The site on Staphylococcus aureus urease subunit gamma poses an awkward chemical problem. Its helices and loops mix positive and negative side chains with relatively few nonpolar ones, so an antibody must cover groups that are comfortable in water and repay them with suitable partners.

Target sequence: MHFTQREQDKLMIVVAAEVARRRKARGLKLNHPEALALISDELLEGARDGKTVAELMSYGRQILNKEDVMDGVEHMITDIEIEATFPDGTKLITVHHPIV

Starting antibody variable domains: VH: EVQLLESGGGLVQPGGSLRLSCAASGFTSSDYRDSWVRQAPGKGLEWVSSIRSSDGKTYYADSVKGRFTISRDNSKNTLYLQMNSLRAEDTAVYYCAREYYSGSGPNVSTDVWGQGTTVTVSS VL: QAVLTQPASLSASPGASASLTCTLRSGISASVQKIYWYQQKPGSPPQYLLRYLSERLKQQGSGVPSRFSGSKDASANAGILLISGLQSEDEADYYCMIELDERKVFGGGTKLTVL

Backbone model:
């Protein structure tokens, strides 16, 4: 089985997000890559679930709080920008200060 | 076993002050969020104030902002609510609650409440 | 309009299911909000039941039976607490809560009667 580069990148986000969810469930604080992957995956899944860009900008701030991540990670992730495909085209989702 | 115990409630006249305490015991994690939540007689729950242990940030309901101050004394494992300029509508049972983060089990955070302390504001 | 609206009371039979709703004010979407649920029995403090953002991001409170579950009804702009297999000890007041800009907002509560 052969995946394009874009398909490989999306699979890596999903796998990293699942690892992050397992670690969070065990009580581990997430590092920067784990927090980024989990939030990014939730935004992509939300777009596929039919959430609008406006809804996703709010949703993205509900996923992780400061205590879910290692000290300083909330400051390392000031914005998350991710492209998702919607019925009316590909759009950029920007979530400001996603970890509160 | 974790426990929160409120104290300091009582009867006070309008315009008066009280300081509520919430003694914490049995907690092993230093990561938590503490809140004061009140319940007027026969009414629902109303959030009053919160403080985060990680950075000390505080948050207040609009109804108490400028009159109440939440604080902590880490050496005594005690949460405080300083209530000034009390009004009749502040009459309630005041609960302290802790959302704490543990490094064990499938649920990283949970929520525990004290038994409450009663504040009555009347002349 | 209240930020969260809950029906004042609900009755259901032992062994049946109860579906408790928490409707968010227009302008706040239930589909994007993390919704917390609490149980309070007479004379006792509230106890945390669960929180629900999505099936991938939900959390059951410690010791809370699996017959308590959360969900959402997007068409009603509401969070849902489902209690299946109702038992007499489930008779209590139930509150929903959301966080808006680090501030907590509770619903008015639903008195569940098990008859």
């Amino acid at each position: 089985m052969h995946f394009t580069q874009r398909e490989q990148d999306k699979l890596m986000i999903v796998v990293a997000a699942e690892v992050a969810r397992r670690r969070k469930a065990r009580g581990l604080k997430l590092n920067h890559p784990e927090a980024l992957a989990l939030i990014s995956d939730e935004l992509l899944e939300g777009a596929r679930d039919g959430k609008t860009v406006a809804e996703l900008m709010s949703y993205g701030r509900q996923i992780l709080n400061k205590e879910d991540v290692m000290d300083g990670v909330e400051h390392m992730i000031t914005d998350i920008e991710i492209e998702a495909t919607f019925p009316d085209g590909t759009k950029l989702i920007t979530v400001h200060h996603p970890i509160v | 076993e974790v426990q929160l115990l409120e104290s300091g409630g009582g009867l006070v006249q309008p315009g008066g002050s009280l300081r509520l305490s919430c003694a914490a015991s049995g907690f092993t994690s230093s990561d938590y969020r503490d809140s004061w939540v009140r319940q007027a007689p026969g009414k629902g729950l109303e959030w009053v104030s919160s403080i985060r242990s990680s950075d000390g940030k505080t948050y207040y309901a609009d109804s108490v902002k400028g009159r109440f101050t939440i604080s902590r004394d880490n050496s005594k494992n005690t949460l405080y609510l300083q209530m000034n300029s009390l009004r009749a509508e502040d009459t309630a049972v005041y609960y302290c609650a802790r959302e704490y983060y543990s490094g064990s089990g499938p649920n990283v955070s949970t929520d525990v409440w004290g038994q409450g302390t009663t504040v009555t504001v009347s002349s | 309009q209240a930020v969260l609206t809950q029906p004042a009371s609900l009755s259901a039979s032992p062994g049946a299911s109860a579906s408790l709703t928490c409707t968010l004010r227009s302008g706040i979407s239930a589909s994007v909000q993390k919704i917390y649920w609490y149980q309070q029995k007479p004379g006792s403090p509230p106890q945390y039941l669960l929180r629900y953002l999505s099936e991938r991001l939900k959390q059951q409170g410690s010791g809370v039976p699996s017959r308590f579950s959360g969900s959402k009804d997007a068409s009603a702009n509401a969070g849902i607490l489902l209690i299946s297999g109702l038992q007499s000890e489930d008779e209590a007041d139930y509150y929903c809560m959301i966080e808006l800009d680090e501030r907590k907002v509770f619903g008015g509560g639903t008195k569940l009667t098990v008859l």

All structures and binding outcomes here were computed, and none was measured. Numbering is sequential along each chain; HC and LC mark the antibody's heavy and light chains, and unprefixed residues belong to the target.

In the starting model, HC Asp31 and HC Arg33 formed salt bridges with Lys29 and Glu67, while LC loops lay against Glu55, Tyr59 and Gln62. Each round altered the current lead, meaning the best design up to that point.

## Round 1: HC Asn107Phe

HC Asn107Phe, in CDR-H3, was predicted to weaken binding. The asparagine had only grazed Ala25, and the ring did little more, brushing Lys24 and Ala25. Meanwhile, LC Lys34 lost its hydrogen bonds to Gln62, a loss the poorly engaged ring probably could not offset. The starting design was retained.

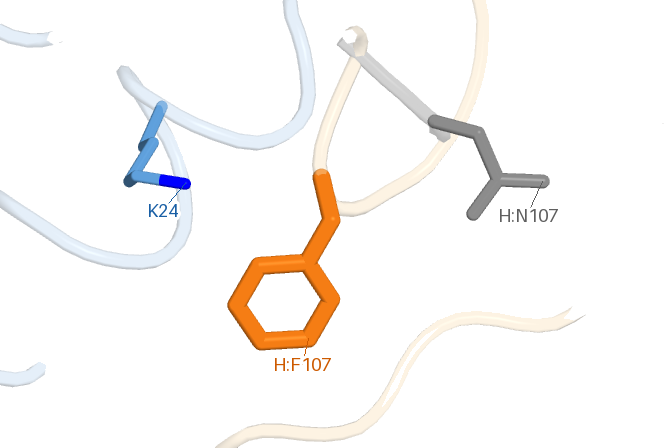
HC Asn107Phe near target Lys24, with the old binder overlaid on the new pose (old side chain gray, new orange, target blue). Throughout, dashed lines are the polar contacts of just the one model drawn; the description keeps to bonds found in a majority of the models.

## Round 2: LC Leu53Val

Computed binding went down sharply with LC Leu53Val, which was discarded. This CDR-L2 leucine had rested against Tyr59, Gln62 and Ile63. The shorter, beta-branched valine may have failed to reach that patch, but the variant could not be placed reliably, so its contacts were unknown.

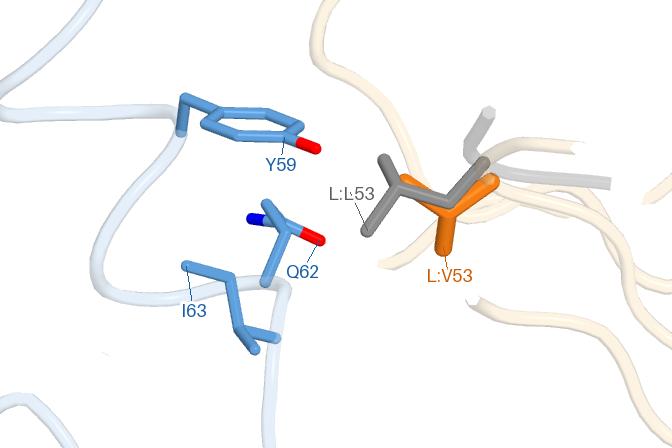
LC Leu53Val with target Tyr59, Gln62 and Ile63.

## Round 3: HC Asp31Tyr and LC Lys34Pro

Together, HC Asp31Tyr and LC Lys34Pro were predicted to diminish binding greatly, and neither was kept. No trustworthy model of the complex emerged. Tyrosine removed the CDR-H1 charge that had paired with Lys29, while proline, which has no backbone NH, could have disrupted CDR-L1 hydrogen bonding to Gln62. Either or both could have been responsible.

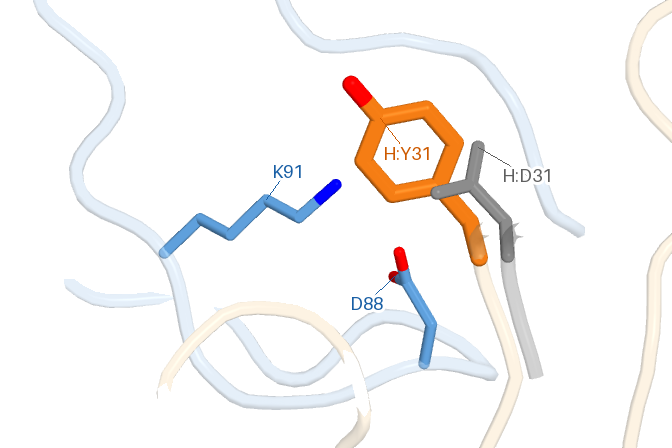
HC Asp31Tyr with target Asp88 and Lys91, the old binder overlaid on the new pose.

## Round 4: HC Tyr101Phe

HC Tyr101Phe was expected to enhance affinity slightly and entered the current lead. Removing the hydroxyl cost this CDR-H3 residue its hydrogen bond to Asn65, but the ring stayed against Glu67, and LC Arg56 gained a salt bridge to Asp49. Perhaps the hydrogen bond had not repaid the cost of taking the hydroxyl out of water.

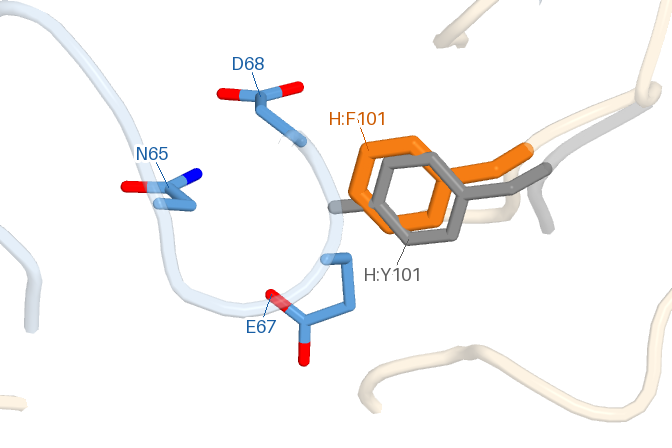
HC Tyr101Phe beside target Asn65, Glu67 and Asp68.

## Round 5: HC Asp31Glu

HC Asp31Glu left computed binding essentially unchanged. The longer acid preserved the Lys29 salt bridge but approached the similarly charged Asp71. Elsewhere, new HC contacts with Ala25, Gly27 and Lys66 accompanied loss of the Asp49 bridge. Gains and losses may have cancelled, and aspartate stayed.

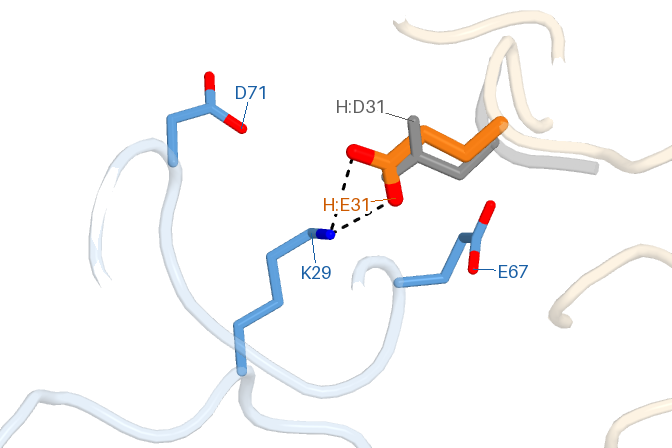
HC Asp31Glu with target Lys29, Glu67 and Asp71.

## Round 6: LC Val32Ala

In CDR-L1, LC Val32Ala was predicted to boost binding. Alanine touched Glu55 and Tyr59 as valine had, and LC Ser29 now also met Glu55. The smaller side chain plausibly let the loop settle against the target helix. It was carried forward.

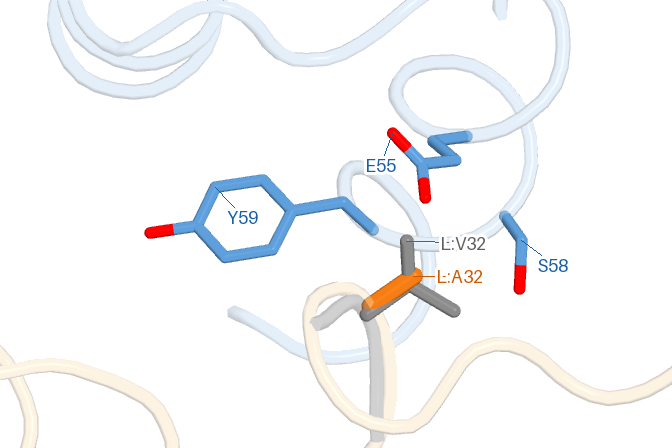
LC Val32Ala facing target Glu55, Ser58 and Tyr59.

## Round 7: HC Ser30Gly and LC Gln33Tyr

With HC Ser30Gly and LC Gln33Tyr, computed binding went up, and both joined the current lead. HC position 30, in CDR-H1, made no persistent contact before or after. In CDR-L1, glutamine had skimmed Gln62, whereas tyrosine lay against both Ser58 and Gln62; HC Arg52 also gained contact with Lys66. The broad ring offered the more visible explanation, but neither replacement was tested alone.

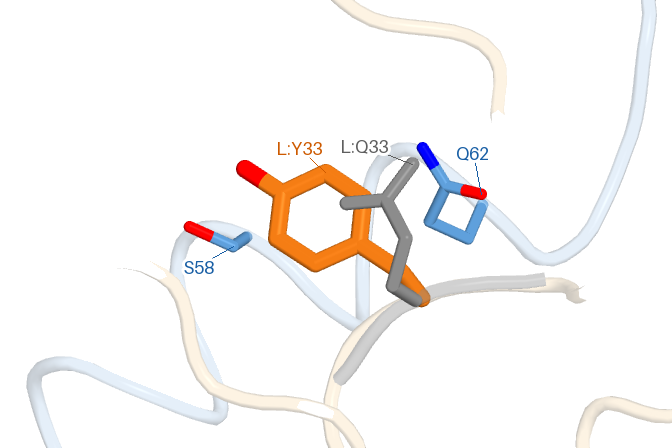
LC Gln33Tyr with target Ser58 and Gln62.

## Round 8: HC Pro106Val

HC Pro106Val made no appreciable difference to predicted binding, so proline remained. Both residues sat at the fringe of the CDR-H3 interface, proline grazing Ala25 and valine grazing Lys24 and Ala25. Apparently, valine found little extra surface to bury.

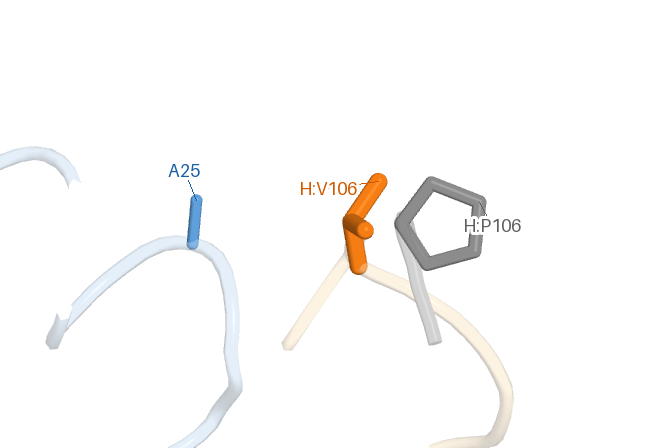
HC Pro106Val near target Ala25.

## Round 9: HC Asn107Arg

HC Asn107Arg was predicted to strengthen binding and was adopted. In the current lead, asparagine had lacked a steady partner. Arginine lay along Lys24, Gly27 and Lys29, hydrogen-bonded through its backbone to Lys24, and reached the Glu67 backbone with its side chain. Neighbouring HC Pro106 settled onto Ala25.

These gains apparently outweighed the nearby positive charge of Lys29. Unlike the phenylalanine tried earlier, arginine combines flexible reach with a tip that donates hydrogen bonds, which may explain their different outcomes.

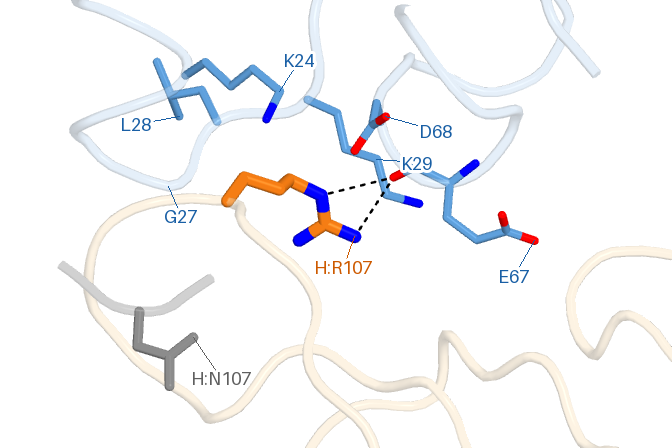
HC Asn107Arg among target Lys24, Gly27, Lys29 and Glu67, the old binder overlaid on the new pose.

## Round 10: HC Asp111Glu

Computed binding went down with HC Asp111Glu, and it was dropped. Neither acid at this CDR-H3 position steadily touched the target. However, HC Phe101 lost contact with Glu67, and HC Arg52 and HC Ser54 with Lys66, suggesting an indirect effect through loop shape.

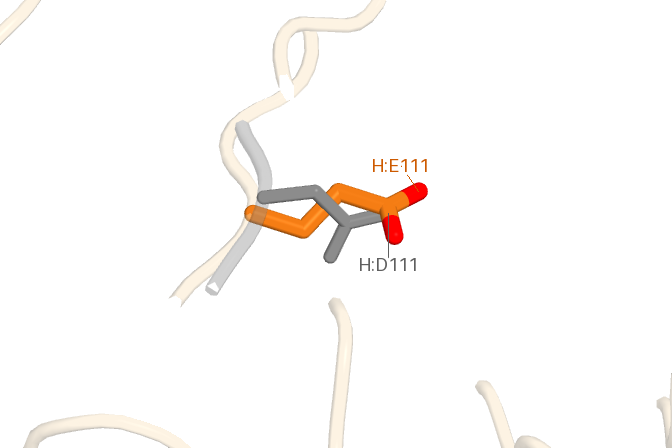
HC Asp111Glu, with no target residue close enough to draw.

## Round 11: HC Arg33His and LC Glu102Gln

Expected affinity held about level with HC Arg33His and LC Glu102Gln, and neither was adopted. The CDR-H1 arginine had bridged to Glu67, touched Asn65 and hydrogen-bonded to the Val100 backbone; histidine did none of this. In CDR-L3, glutamine kept contact with Val100 but lost the salt bridge to Arg61. New contacts, including a hydrogen bond from HC Arg52 to the Val100 backbone, may have compensated, and exposed salt bridges often contribute little.

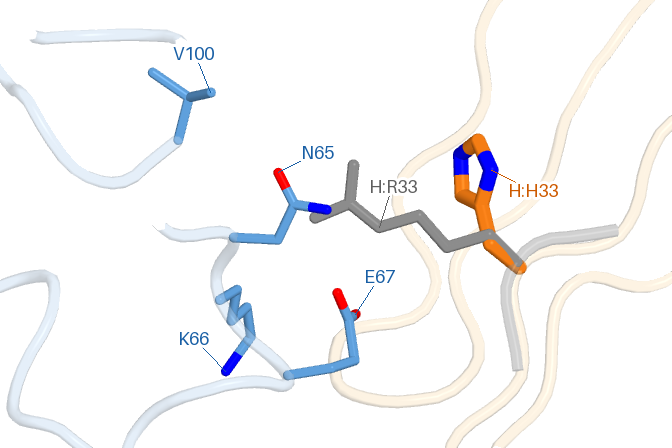
HC Arg33His with target Asn65, Lys66, Glu67 and Val100.

## Round 12: HC Val108Pro

HC Val108Pro was expected to reduce affinity slightly. Valine had brushed Lys24, while proline had no lasting contact. Despite some new hydrogen bonds elsewhere, HC Pro106 left Ala25, and HC Arg52 and HC Ser54 left Lys66. Proline's constrained backbone may have shifted CDR-H3, and valine was kept.

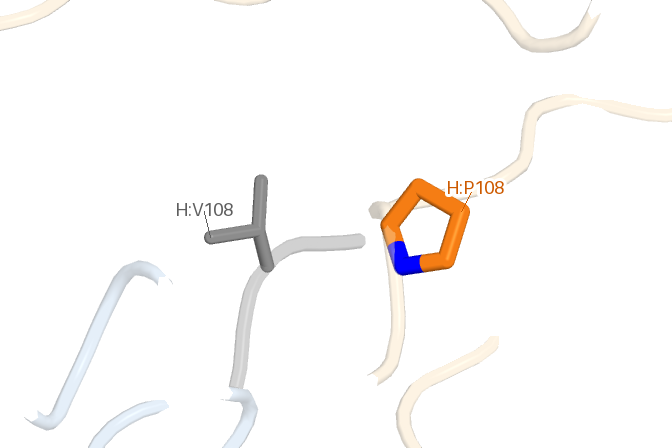
HC Val108Pro, the old binder overlaid on the new pose, with no target residue near enough to show.

## Round 13: HC Arg33Tyr

HC Arg33Tyr was predicted to diminish binding and was set aside. Tyrosine lost all of arginine's contacts with Asn65, Glu67 and Val100. So had histidine in round 11, without a net penalty, making that loss an incomplete explanation. This time HC Arg52 and HC Ser54 also withdrew from Lys66, possibly because of the larger ring, although round 11's second replacement clouded the comparison.

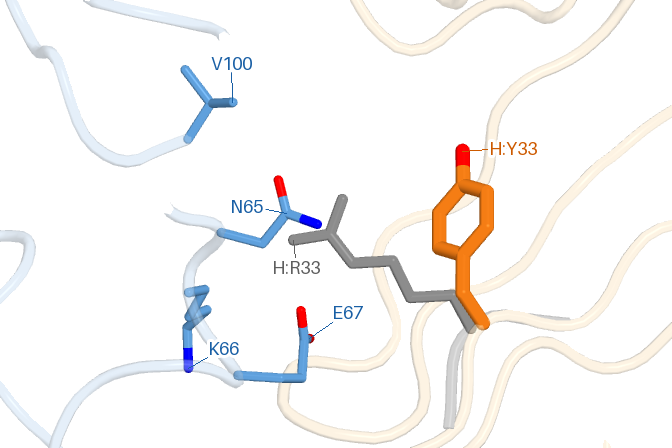
HC Arg33Tyr with target Asn65, Lys66, Glu67 and Val100.

## Round 14: LC Ser29Asn and LC Arg56Phe

The pairing of LC Ser29Asn and LC Arg56Phe was predicted to weaken binding, leaving the current lead unchanged. Asparagine in CDR-L1 still touched Glu55 but lacked serine's hydrogen bond. Phenylalanine in CDR-L2 avoided arginine's unfavorable proximity to Arg21, yet gave up the Glu42 salt bridge and found no steady contact. Each replacement deprived a target acid of a polar partner, and their effects could not be separated.

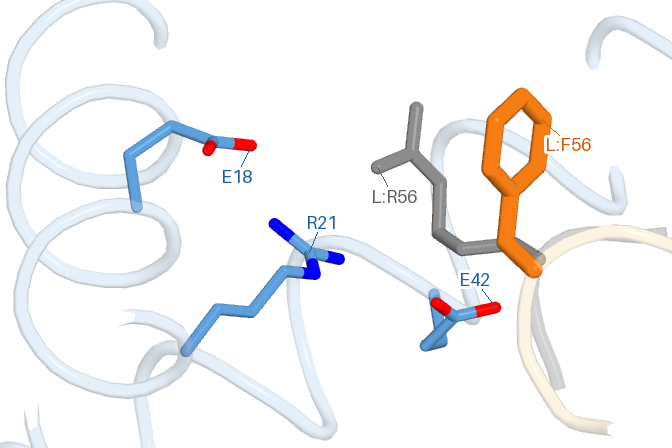
LC Arg56Phe with target Glu18, Arg21 and Glu42.

## Round 15: LC Ala32Val and LC Lys34Asn

LC Ala32Val with LC Lys34Asn sent computed binding steeply down, and both were rejected. The local CDR-L1 contacts did not explain this: valine added contact with Ser58, and asparagine added hydrogen bonds to Gln62. Farther away, HC Arg107 lost its hydrogen bonds to Lys24, and HC Pro106 left Ala25, suggesting that the antibody had shifted. Round 6 had already favored alanine over valine, but asparagine's share remained unknown.

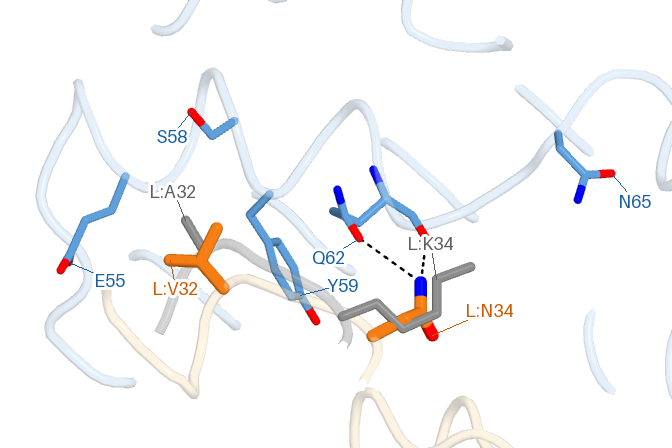
LC Ala32Val and LC Lys34Asn with target Glu55, Ser58, Tyr59, Gln62 and Asn65.

## What the predictions favored

The best design came from round 9 and was predicted to bind far more strongly than the start. It carried HC Ser30Gly, HC Tyr101Phe, HC Asn107Arg, LC Val32Ala and LC Gln33Tyr, and its interface was modelled with confidence.

Final sequences: VH: EVQLLESGGGLVQPGGSLRLSCAASGFTSGDYRDSWVRQAPGKGLEWVSSIRSSDGKTYYADSVKGRFTISRDNSKNTLYLQMNSLRAEDTAVYYCAREYFSGSGPRVSTDVWGQGTTVTVSS VL: QAVLTQPASLSASPGASASLTCTLRSGISASAYKIYWYQQKPGSPPQYLLRYLSERLKQQGSGVPSRFSGSKDASANAGILLISGLQSEDEADYYCMIELDERKVFGGGTKLTVL

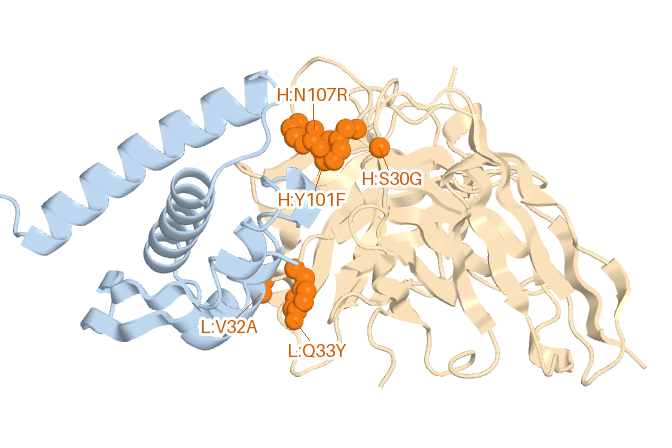
The final complex, with the target pale blue, the antibody pale orange and side chains that differ from the start as orange spheres.

Along the target surface from Glu55 to Gln62, the predictions favored a small side chain at LC 32 and leucine's nonpolar reach at LC 53. Paired replacements gave more tentative support to tyrosine at LC 33 (with glycine at HC 30), a hydroxyl at LC 29 for Glu55, and a positive charge at LC 56 for Glu42. Around Lys24 and Glu67, they favored a long hydrogen-bond donor at HC 107 and, slightly, a plain aromatic ring at HC 101. Either acid at HC 31 served Lys29.

The models argued against valine at LC 32 or LC 53, phenylalanine at HC 107, tyrosine at HC 33, glutamate at HC 111 and, mildly, proline at HC 108. Those last three replacements all pulled both HC Arg52 and HC Ser54 off Lys66, so that contact appeared worth protecting. LC Lys34 also seemed safer left alone, although it was only ever replaced alongside another residue.